Refining a two-helix minibinder against a DUF806 family protein

The target, a DUF806 family protein or one domain of it: MATKAAELAMLLQDNVDKFEGLSANHIHAFMIPQDDTSTDVPILVINEVPMKSRSYANNTPLTELSRIQITYYCPPTYEGDIEGLARSVETFLLPEGYALYSDAGWAMTPDSQNITNTYKFNYIKDLLD

The starting binder, 63 residues long: QSYFEEEYELYREYLEENFDLMFEEYLELYPGENEGLSEEEKRRKFEEEYLQFMMRIIAAEAQ

Structure prediction before any mutation:
């Protein structure tokens, strides 16, 4: 029983050839592991987003809503189209049940020269018996 | 800042509520990260790295 974050990370890893500029070993769940020392290609980190409002199982005990975020770390030396990469991931995820609801905006990390952005998705697919 | 504190607390609470499942997956995902560490050290490392990463994301969003 994997978390939704680990499931999404594996889904993207299994389909990495559909995304220009990504390698499976730079797609992670939770945080960036120390053995990923890459400095010249994008890194993706997937996490679950805690829900502020309640989705009640008491109305439909098998209905569940999930929120997932993907954080991009893009080095300043990357010459590819990071916005295009993020859009291709978004487009891939829509038929999989993930709908974008938040785009935080690109910002520079304080402790490195990477730029970062976080995209947040609702996972709306009902649980089936 | 109110936004930062509220968002951080949500992630801290989420980690607390889901720690065992998330930690078990973390160990499976990153076995090399924890070689030579005691069980207590592995738990502390996971918690610290997760929360540090979330602090960085929240800070970037607040800019």
């Amino acid at each position: 029983m994997a978390t939704k974050a680990a499931e999404l990370a594996m889904l993207l890893q299994d389909n990495v050839d559909k995304f220009e500029g990504l390698s499976a070993n730079h797609i992670h769940a939770f945080m960036i592991p120390q053995d990923d020392t890459s400095t010249d290609v994008p890194i993706l980190v997937i996490n679950e987003v805690p829900m502020k409002s309640r989705s009640y199982a008491n109305n439909t005990p098998l209905t569940e809503l999930s929120r997932i975020q993907i954080t991009y770390y893009c080095p300043p030396t990357y010459e590819g189209d990071i916005e295009g990469l993020a859009r291709s991931v978004e487009t891939f995820l829509l038929p999989e049940g993930y709908a974008l609801y938040s785009d935080a905006g690109w910002a520079m990390t304080p402790d490195s020269q990477n730029i970062t952005n976080t995209y947040k998705f609702n996972y709306i697919k009902d649980l089936l018996d | 800042q109110s936004y930062f504190e509220e968002e951080y607390e949500l992630y801290r609470e989420y980690l607390e509520e889901n720690f065992d499942l998330m930690f078990e997956e973390y160990l499976e995902l990153y076995p090399g990260e924890n070689e030579g560490l005691s069980e207590e050290e592995k738990r502390r490392k996971f918690e610290e790295e997760y929360l540090q990463f979330m602090m960085r994301i929240i800070a970037a969003e607040a800019q």

The site spans the target's N-terminal helix, the segment from H28 to D35, a strand face bearing V45, N47, T71 and Y73, and the loop around P50. The binder covers it with two helices joined by a loop. All structures and binding effects here are computed, so they may be mistaken. Each step is compared with the reference, the best design so far, and substitutions are always in the binder.

Step 1 changes Y to F at position 26 and Y to S at position 50. Computed binding goes down sharply. Both tyrosines, one on each helix, rest against target F30. Afterwards the binder's F26 touches only target M31, and S50 hardly reaches either residue, so poorer coverage of that hydrophobic ring is a likely cause. The starting design remains the reference.

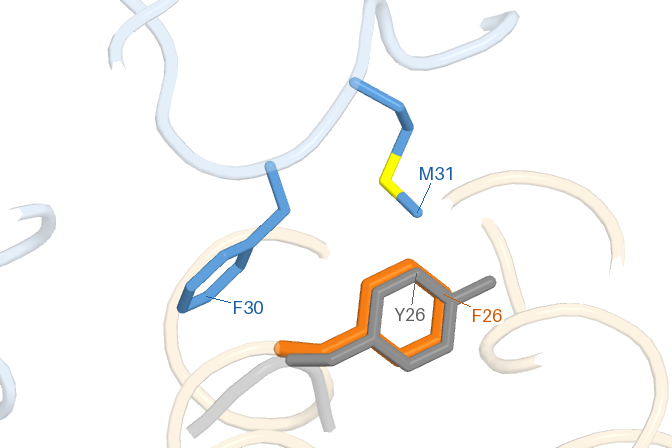
Y to F at position 26 beside target F30 and M31, with the old side chain gray, the new one orange and target residues blue. The close-ups each come from a single predicted structure, whose polar contacts are dashed; the description keeps to bonds found in a majority of the models.

Step 2, Y to F at position 14 with F to H at position 53, is expected to enhance affinity. Binder F14 gives up a hydrogen bond to target E48 but adds contact with target L62 and L65. On the second helix, H53 stays against target M31, V45 and Y73 and now hydrogen-bonds to Y73, which may suit a surface mixing polar and hydrophobic groups. Either could be responsible, and both enter the reference.

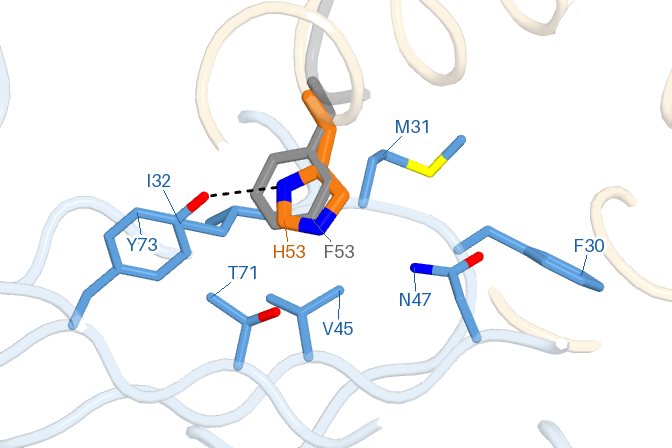
F to H at position 53, near target M31, V45, N47 and Y73.

In step 3, E to L at position 25 and Y to F at position 30 make a much poorer predicted binder. No reliable binding arrangement emerges, so the new contacts are unknown. In the reference, binder E25 hydrogen-bonds to target T3 and binder Y30 to the backbone of target A29. Neither new side chain can form such bonds, which may explain the result.

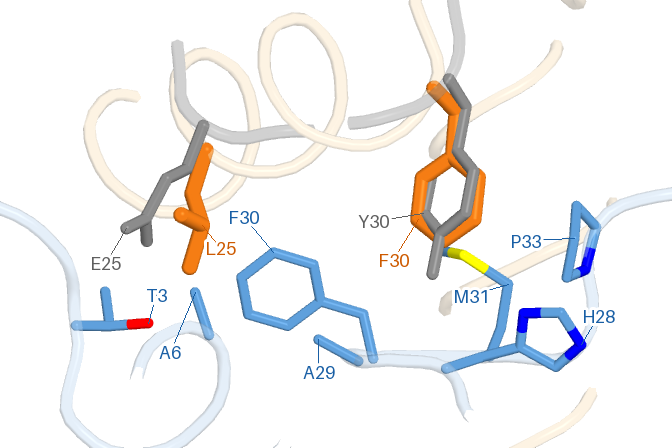
E to L at position 25 and Y to F at position 30, overlaid on the reference pose near target T3, A29 and F30.

Step 4 pairs Y to R at position 26 with H to Y at position 53, and computed binding falls steeply. Binder R26 still lies against target F30 and M31 and adds backbone hydrogen bonds, while Y53 keeps the histidine's contacts. Binder E25 and L29 do slip off target F30, but the contacts explain little of so large a drop.

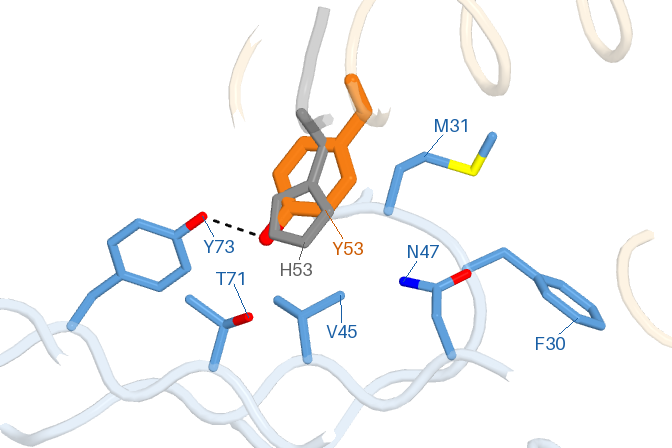
H to Y at position 53, near target M31, V45 and Y73.

Step 5 brings E to M at position 13, F to K at position 14 and Y to I at position 26. The set is expected to reduce affinity greatly. Position 13 has little contact either way, and binder I26 still meets target F30 and M31. Binder K14, however, holds none of the phenylalanine's contacts around target P50, and the whole binder shifts. A flexible, charged chain is probably a poor stand-in for that ring.

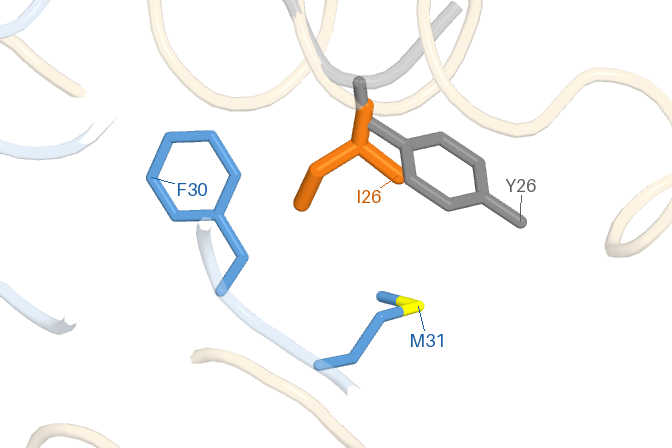
Y to I at position 26, beside target F30 and M31.

With Y to T at position 26 and Y to H at position 30, step 6 gives a poorer predicted binder. Binder T26 keeps the tyrosine's partners with a smaller side chain. Binder H30, in the loop, hydrogen-bonds to target H28 in place of the A29 backbone. Binder E25 and L29 again leave target F30, suggesting a looser fit there.

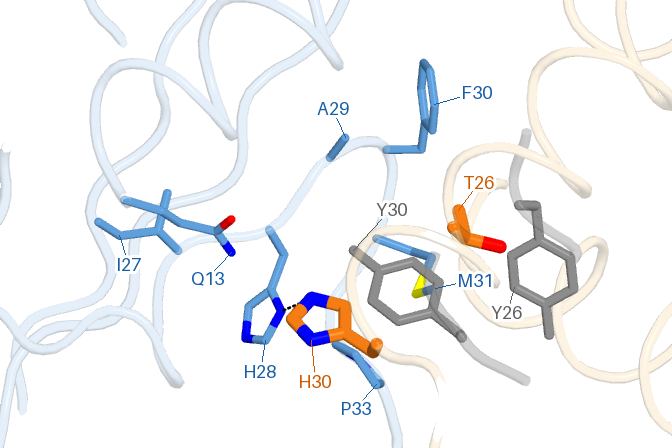
Y to H at position 30 and Y to T at position 26, near target H28, F30, M31 and P33.

Step 7 makes E to H at position 25, K to Q at position 45 and A to V at position 60. Computed binding goes down. Binder H25 bonds to the backbone of target M1 and T3 but loses the bond to the T3 side chain. Binder Q45 stays peripheral, and V60 gains contact with target T109 and T116. These mixed changes point to no clear cause.

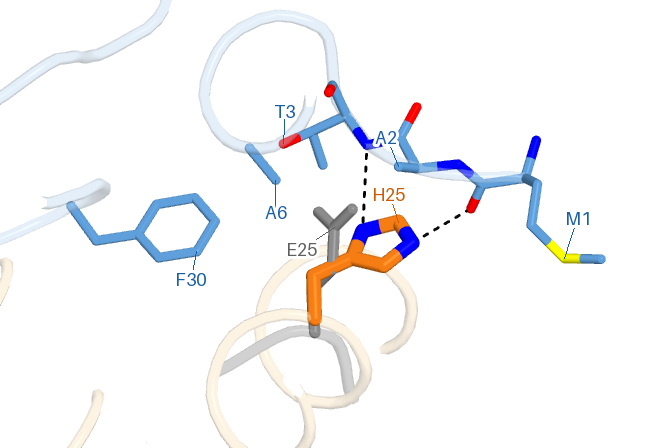
E to H at position 25, among target M1, A2, T3, A6 and F30.

For step 8, Y to I at position 11 and E to L at position 33 leave predicted affinity about the same. Binder I11 keeps target P50 but loses the hydrogen bond to Q69. Binder L33 gives up backbone bonds to target Q34 and D35, yet also removes a negative charge beside D35. Losses and gains may cancel, and neither substitution is kept.

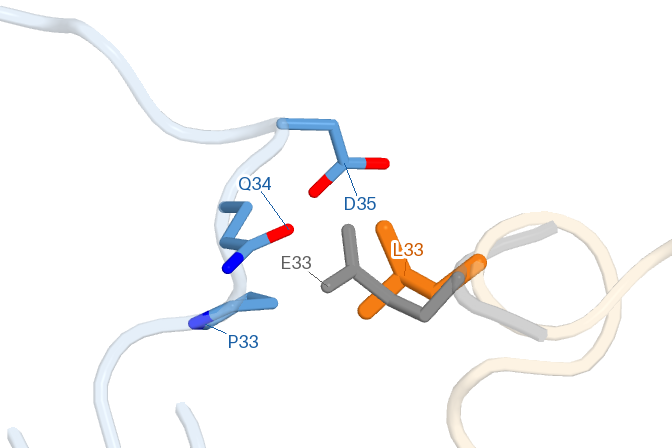
E to L at position 33, beside target P33, Q34 and D35.

Step 9 combines Y to L at position 26, L to M at position 29 and E to D at position 61, for a far poorer predicted binder. Binder M29 adds contact with target A29, and D61 keeps the salt bridge to target K120 while leaving A104. Binder L26 loses target F30, echoing step 1, although the accompanying substitutions prevent blaming it alone.

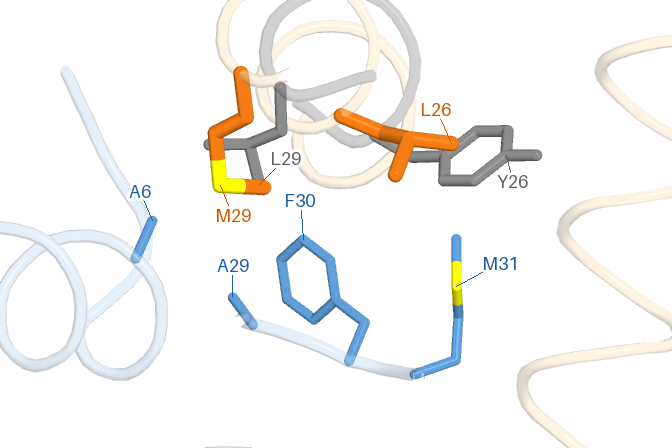
L to M at position 29 and Y to L at position 26, near target A29, F30 and M31.

Computed binding goes up in step 10, with L to W at position 21 and I to A at position 57. Binder W21 stays on target T3, while A57 largely withdraws from target T71. Nearby, binder H53 gains a hydrogen bond to target N47 and A60 meets target T116. The smaller alanine may let the second helix settle closer, though the pair is not tested separately. This becomes the reference.

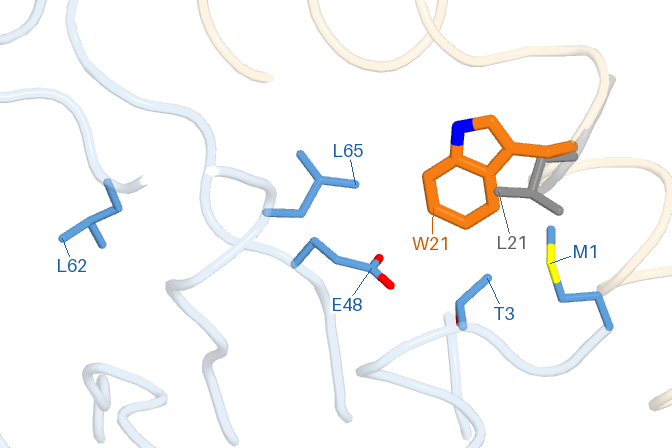
L to W at position 21, near target M1, T3 and L62.

Step 11, H to F at position 53 and R to P at position 56, is expected to reduce affinity severely. Binder F53 cannot make the histidine's hydrogen bonds to target N47 and Y73, and P56 loses the arginine's salt bridge to target D111. Proline also tends to distort helices, so either substitution could be costly.

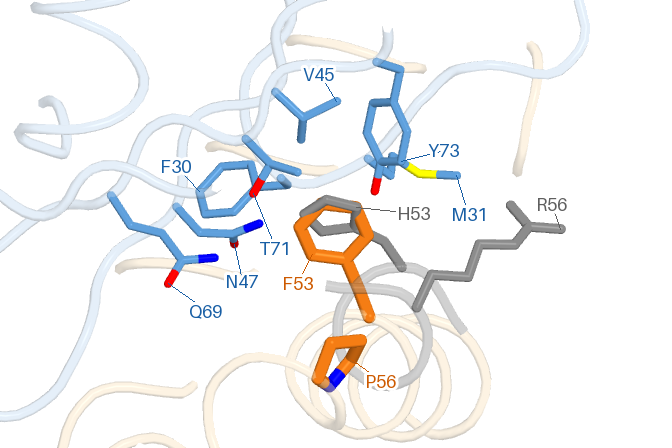
H to F at position 53 and R to P at position 56, near target V45, N47, T71 and Y73.

Step 12 tries L to W at position 29 with H to Y at position 53. The result is a much poorer predicted binder. Binder W29 leaves target F30 for the N-terminal helix around A6 and M10, while Y53 bonds to target Y73 but no longer to N47. This tyrosine also appears in step 4, hinting that it fits less well than histidine.

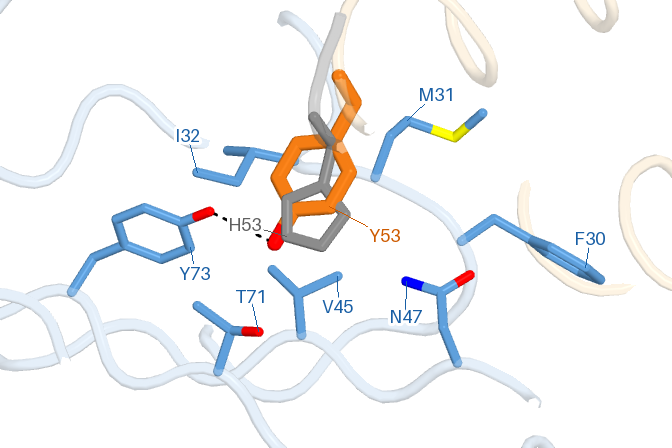
H to Y at position 53, near target M31, I32, N47 and Y73.

In step 13, L to F at position 29 and E to D at position 61 send computed binding down. Binder F29 trades target F30 for A9, H28 and A29, so the added bulk again comes with a change of partners. The shorter binder D61 this time loses the salt bridge to target K120, along with contact with T118.

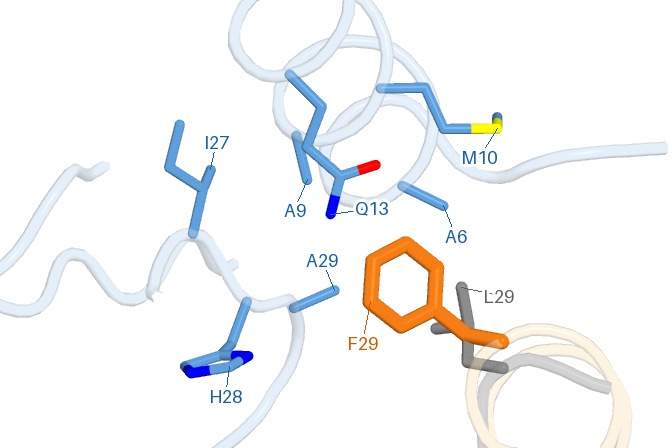
L to F at position 29, near target A9, H28 and A29.

Step 14 changes E to Y at position 7 and E to N at position 33, which is expected to reduce affinity. Binder Y7 loses the salt bridge to target K52, although binder E6 picks one up. Binder N33 keeps the backbone bond to target Q34 but drops the one to D35. Removing the like charge beside D35 is apparently not enough to offset these changes.

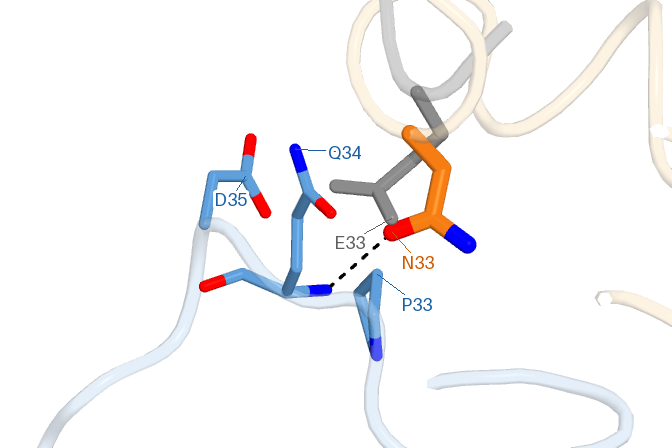
E to N at position 33, beside target P33, Q34 and D35.

Step 15 introduces W to E at position 21, E to D at position 25 and A to H at position 60. Together they make a better predicted binder. Binder D25 nestles against the target's N-terminus, hydrogen-bonding to the T3 side chain and the backbone of A2 and T3. A short carboxylate is well suited to the exposed backbone NH groups at the start of a helix. Binder E21 touches target A2, and H60 reaches target T109 as well as T116. The credit cannot be divided, and all three join the reference.

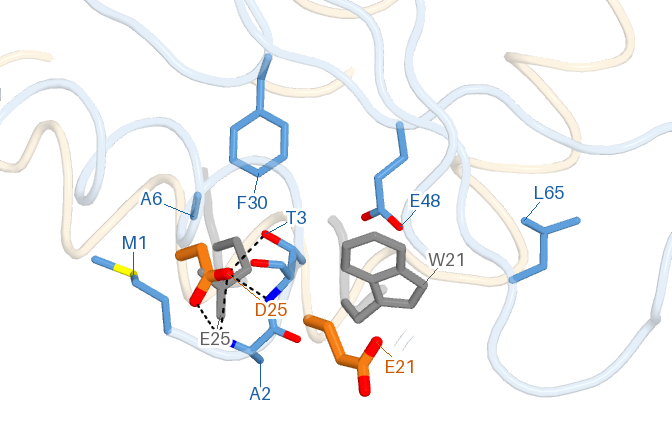
E to D at position 25 and W to E at position 21, near target M1, A2, T3 and F30.

Step 16, M to F at position 22 with Y to L at position 30, lowers computed binding. Binder F22 keeps target T3 and F30 and adds E48. Binder L30 retains only target P33, losing the hydrogen bonds to H28 and the A29 backbone, which looks the likelier cost.

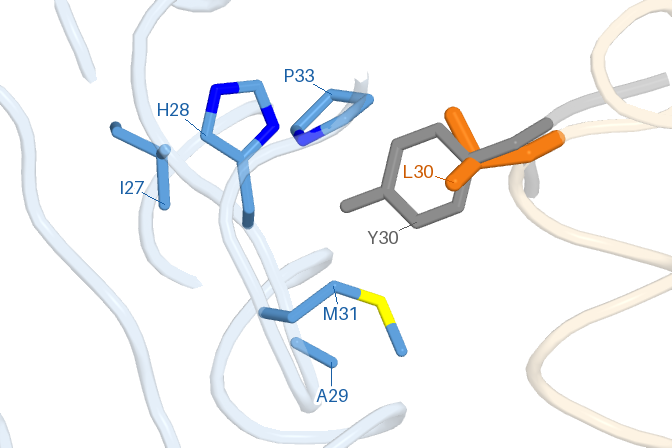
Y to L at position 30, near target H28, A29 and P33.

In step 17 the substitutions are E to D at position 21, L to E at position 29 and Y to T at position 30. They are expected to reduce affinity. Binder D21 still touches target A2, but E29 loses the leucine's hydrophobic contact with target A6 and only brushes M1. Binder T30 has a hydroxyl, yet seems too short to reach the tyrosine's hydrogen-bond partners.

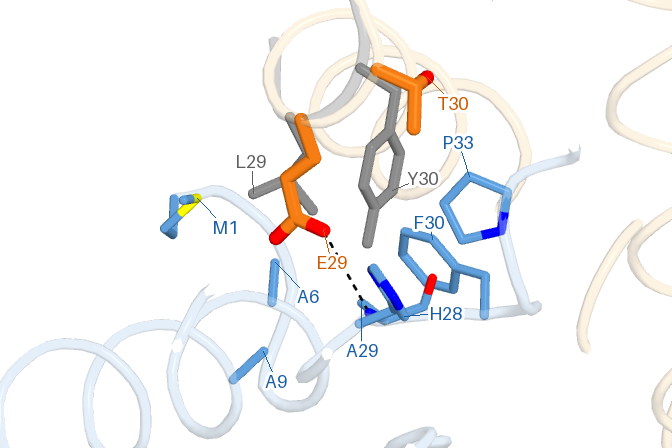
L to E at position 29 and Y to T at position 30, near target M1, A6, H28 and P33.

Step 18 makes E to D at position 7 and Q to G at position 63, giving a poorer predicted binder. Binder D7 keeps the charge but loses the salt bridge to target K52, presumably for lack of reach. At the binder's tail, G63 gives up only faint contact with target M108 to P110.

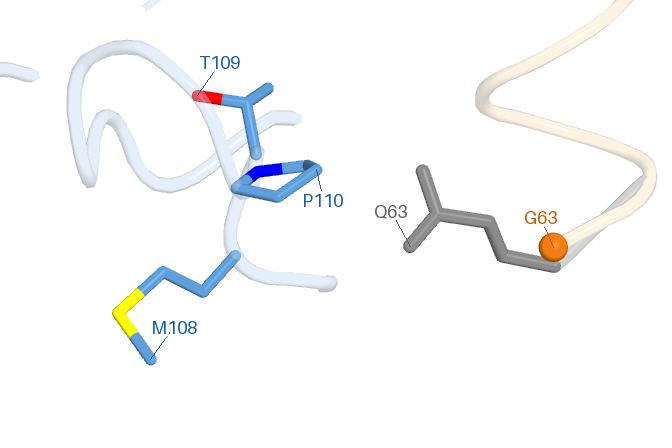
Q to G at position 63, near target M108, T109 and P110.

With L to V at position 29 and F to A at position 46, step 19 sees computed binding go down sharply. The complex cannot be modelled with confidence. In the reference, binder L29 lies on target M1 and A6, and F46 on target F30 and M31. Shrinking both probably strips away hydrophobic contact and may also loosen the binder's own fold.

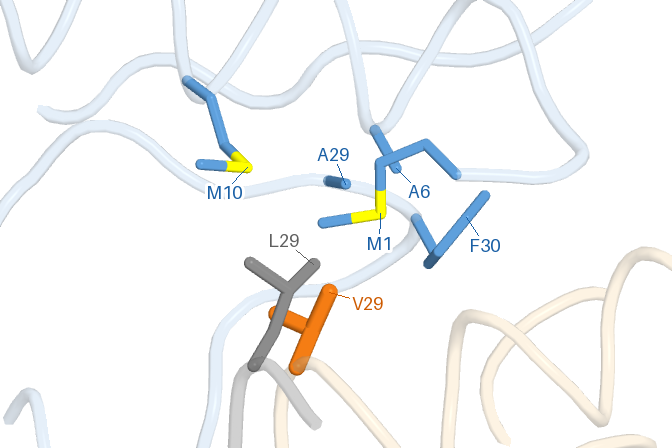
L to V at position 29, near target M1, A6 and F30.

The best design overall comes from step 15. It is a far better predicted binder than the start, with a confidently modelled interface, and carries the new residues F14, E21, D25, H53, A57 and H60.

Its sequence: QSYFEEEYELYREFLEENFDEMFEDYLELYPGENEGLSEEEKRRKFEEEYLQHMMRAIAHEAQ

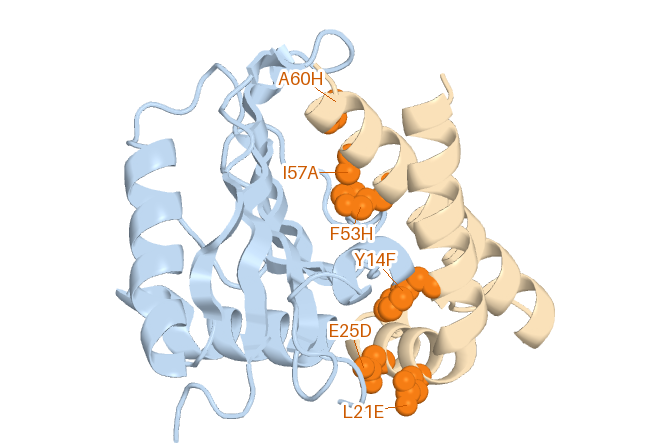
The final complex, with the target pale blue, the binder pale orange and side chains that differ from the start as orange spheres.

Because every step combines substitutions, the lessons are patterns with no single position isolated. The predictions favor a hydrophobic, largely aromatic cradle for target F30 and M31, built from binder M22, Y26, F46 and Y50, plus L10 and F14 against target P50. Around these they favor well-placed polar groups: aspartate at binder position 25 for the target's N-terminus, tyrosine at 30 for target H28 and A29, and histidine at 53 beside target Y73. Glutamates at binder positions 7 and 61 reach target K52 and K120, while alanine at 57 and histidine at 60 suit the best model. Binder positions 11 and 33 look more tolerant.

The predictions argue against replacing binder Y26, Y30 or L29, since every variant that does so fares worse. They also disfavor designs that shrink F46 or Y50, put lysine at 14, swap H53 for a larger ring, place proline in the second helix or shorten those two glutamates.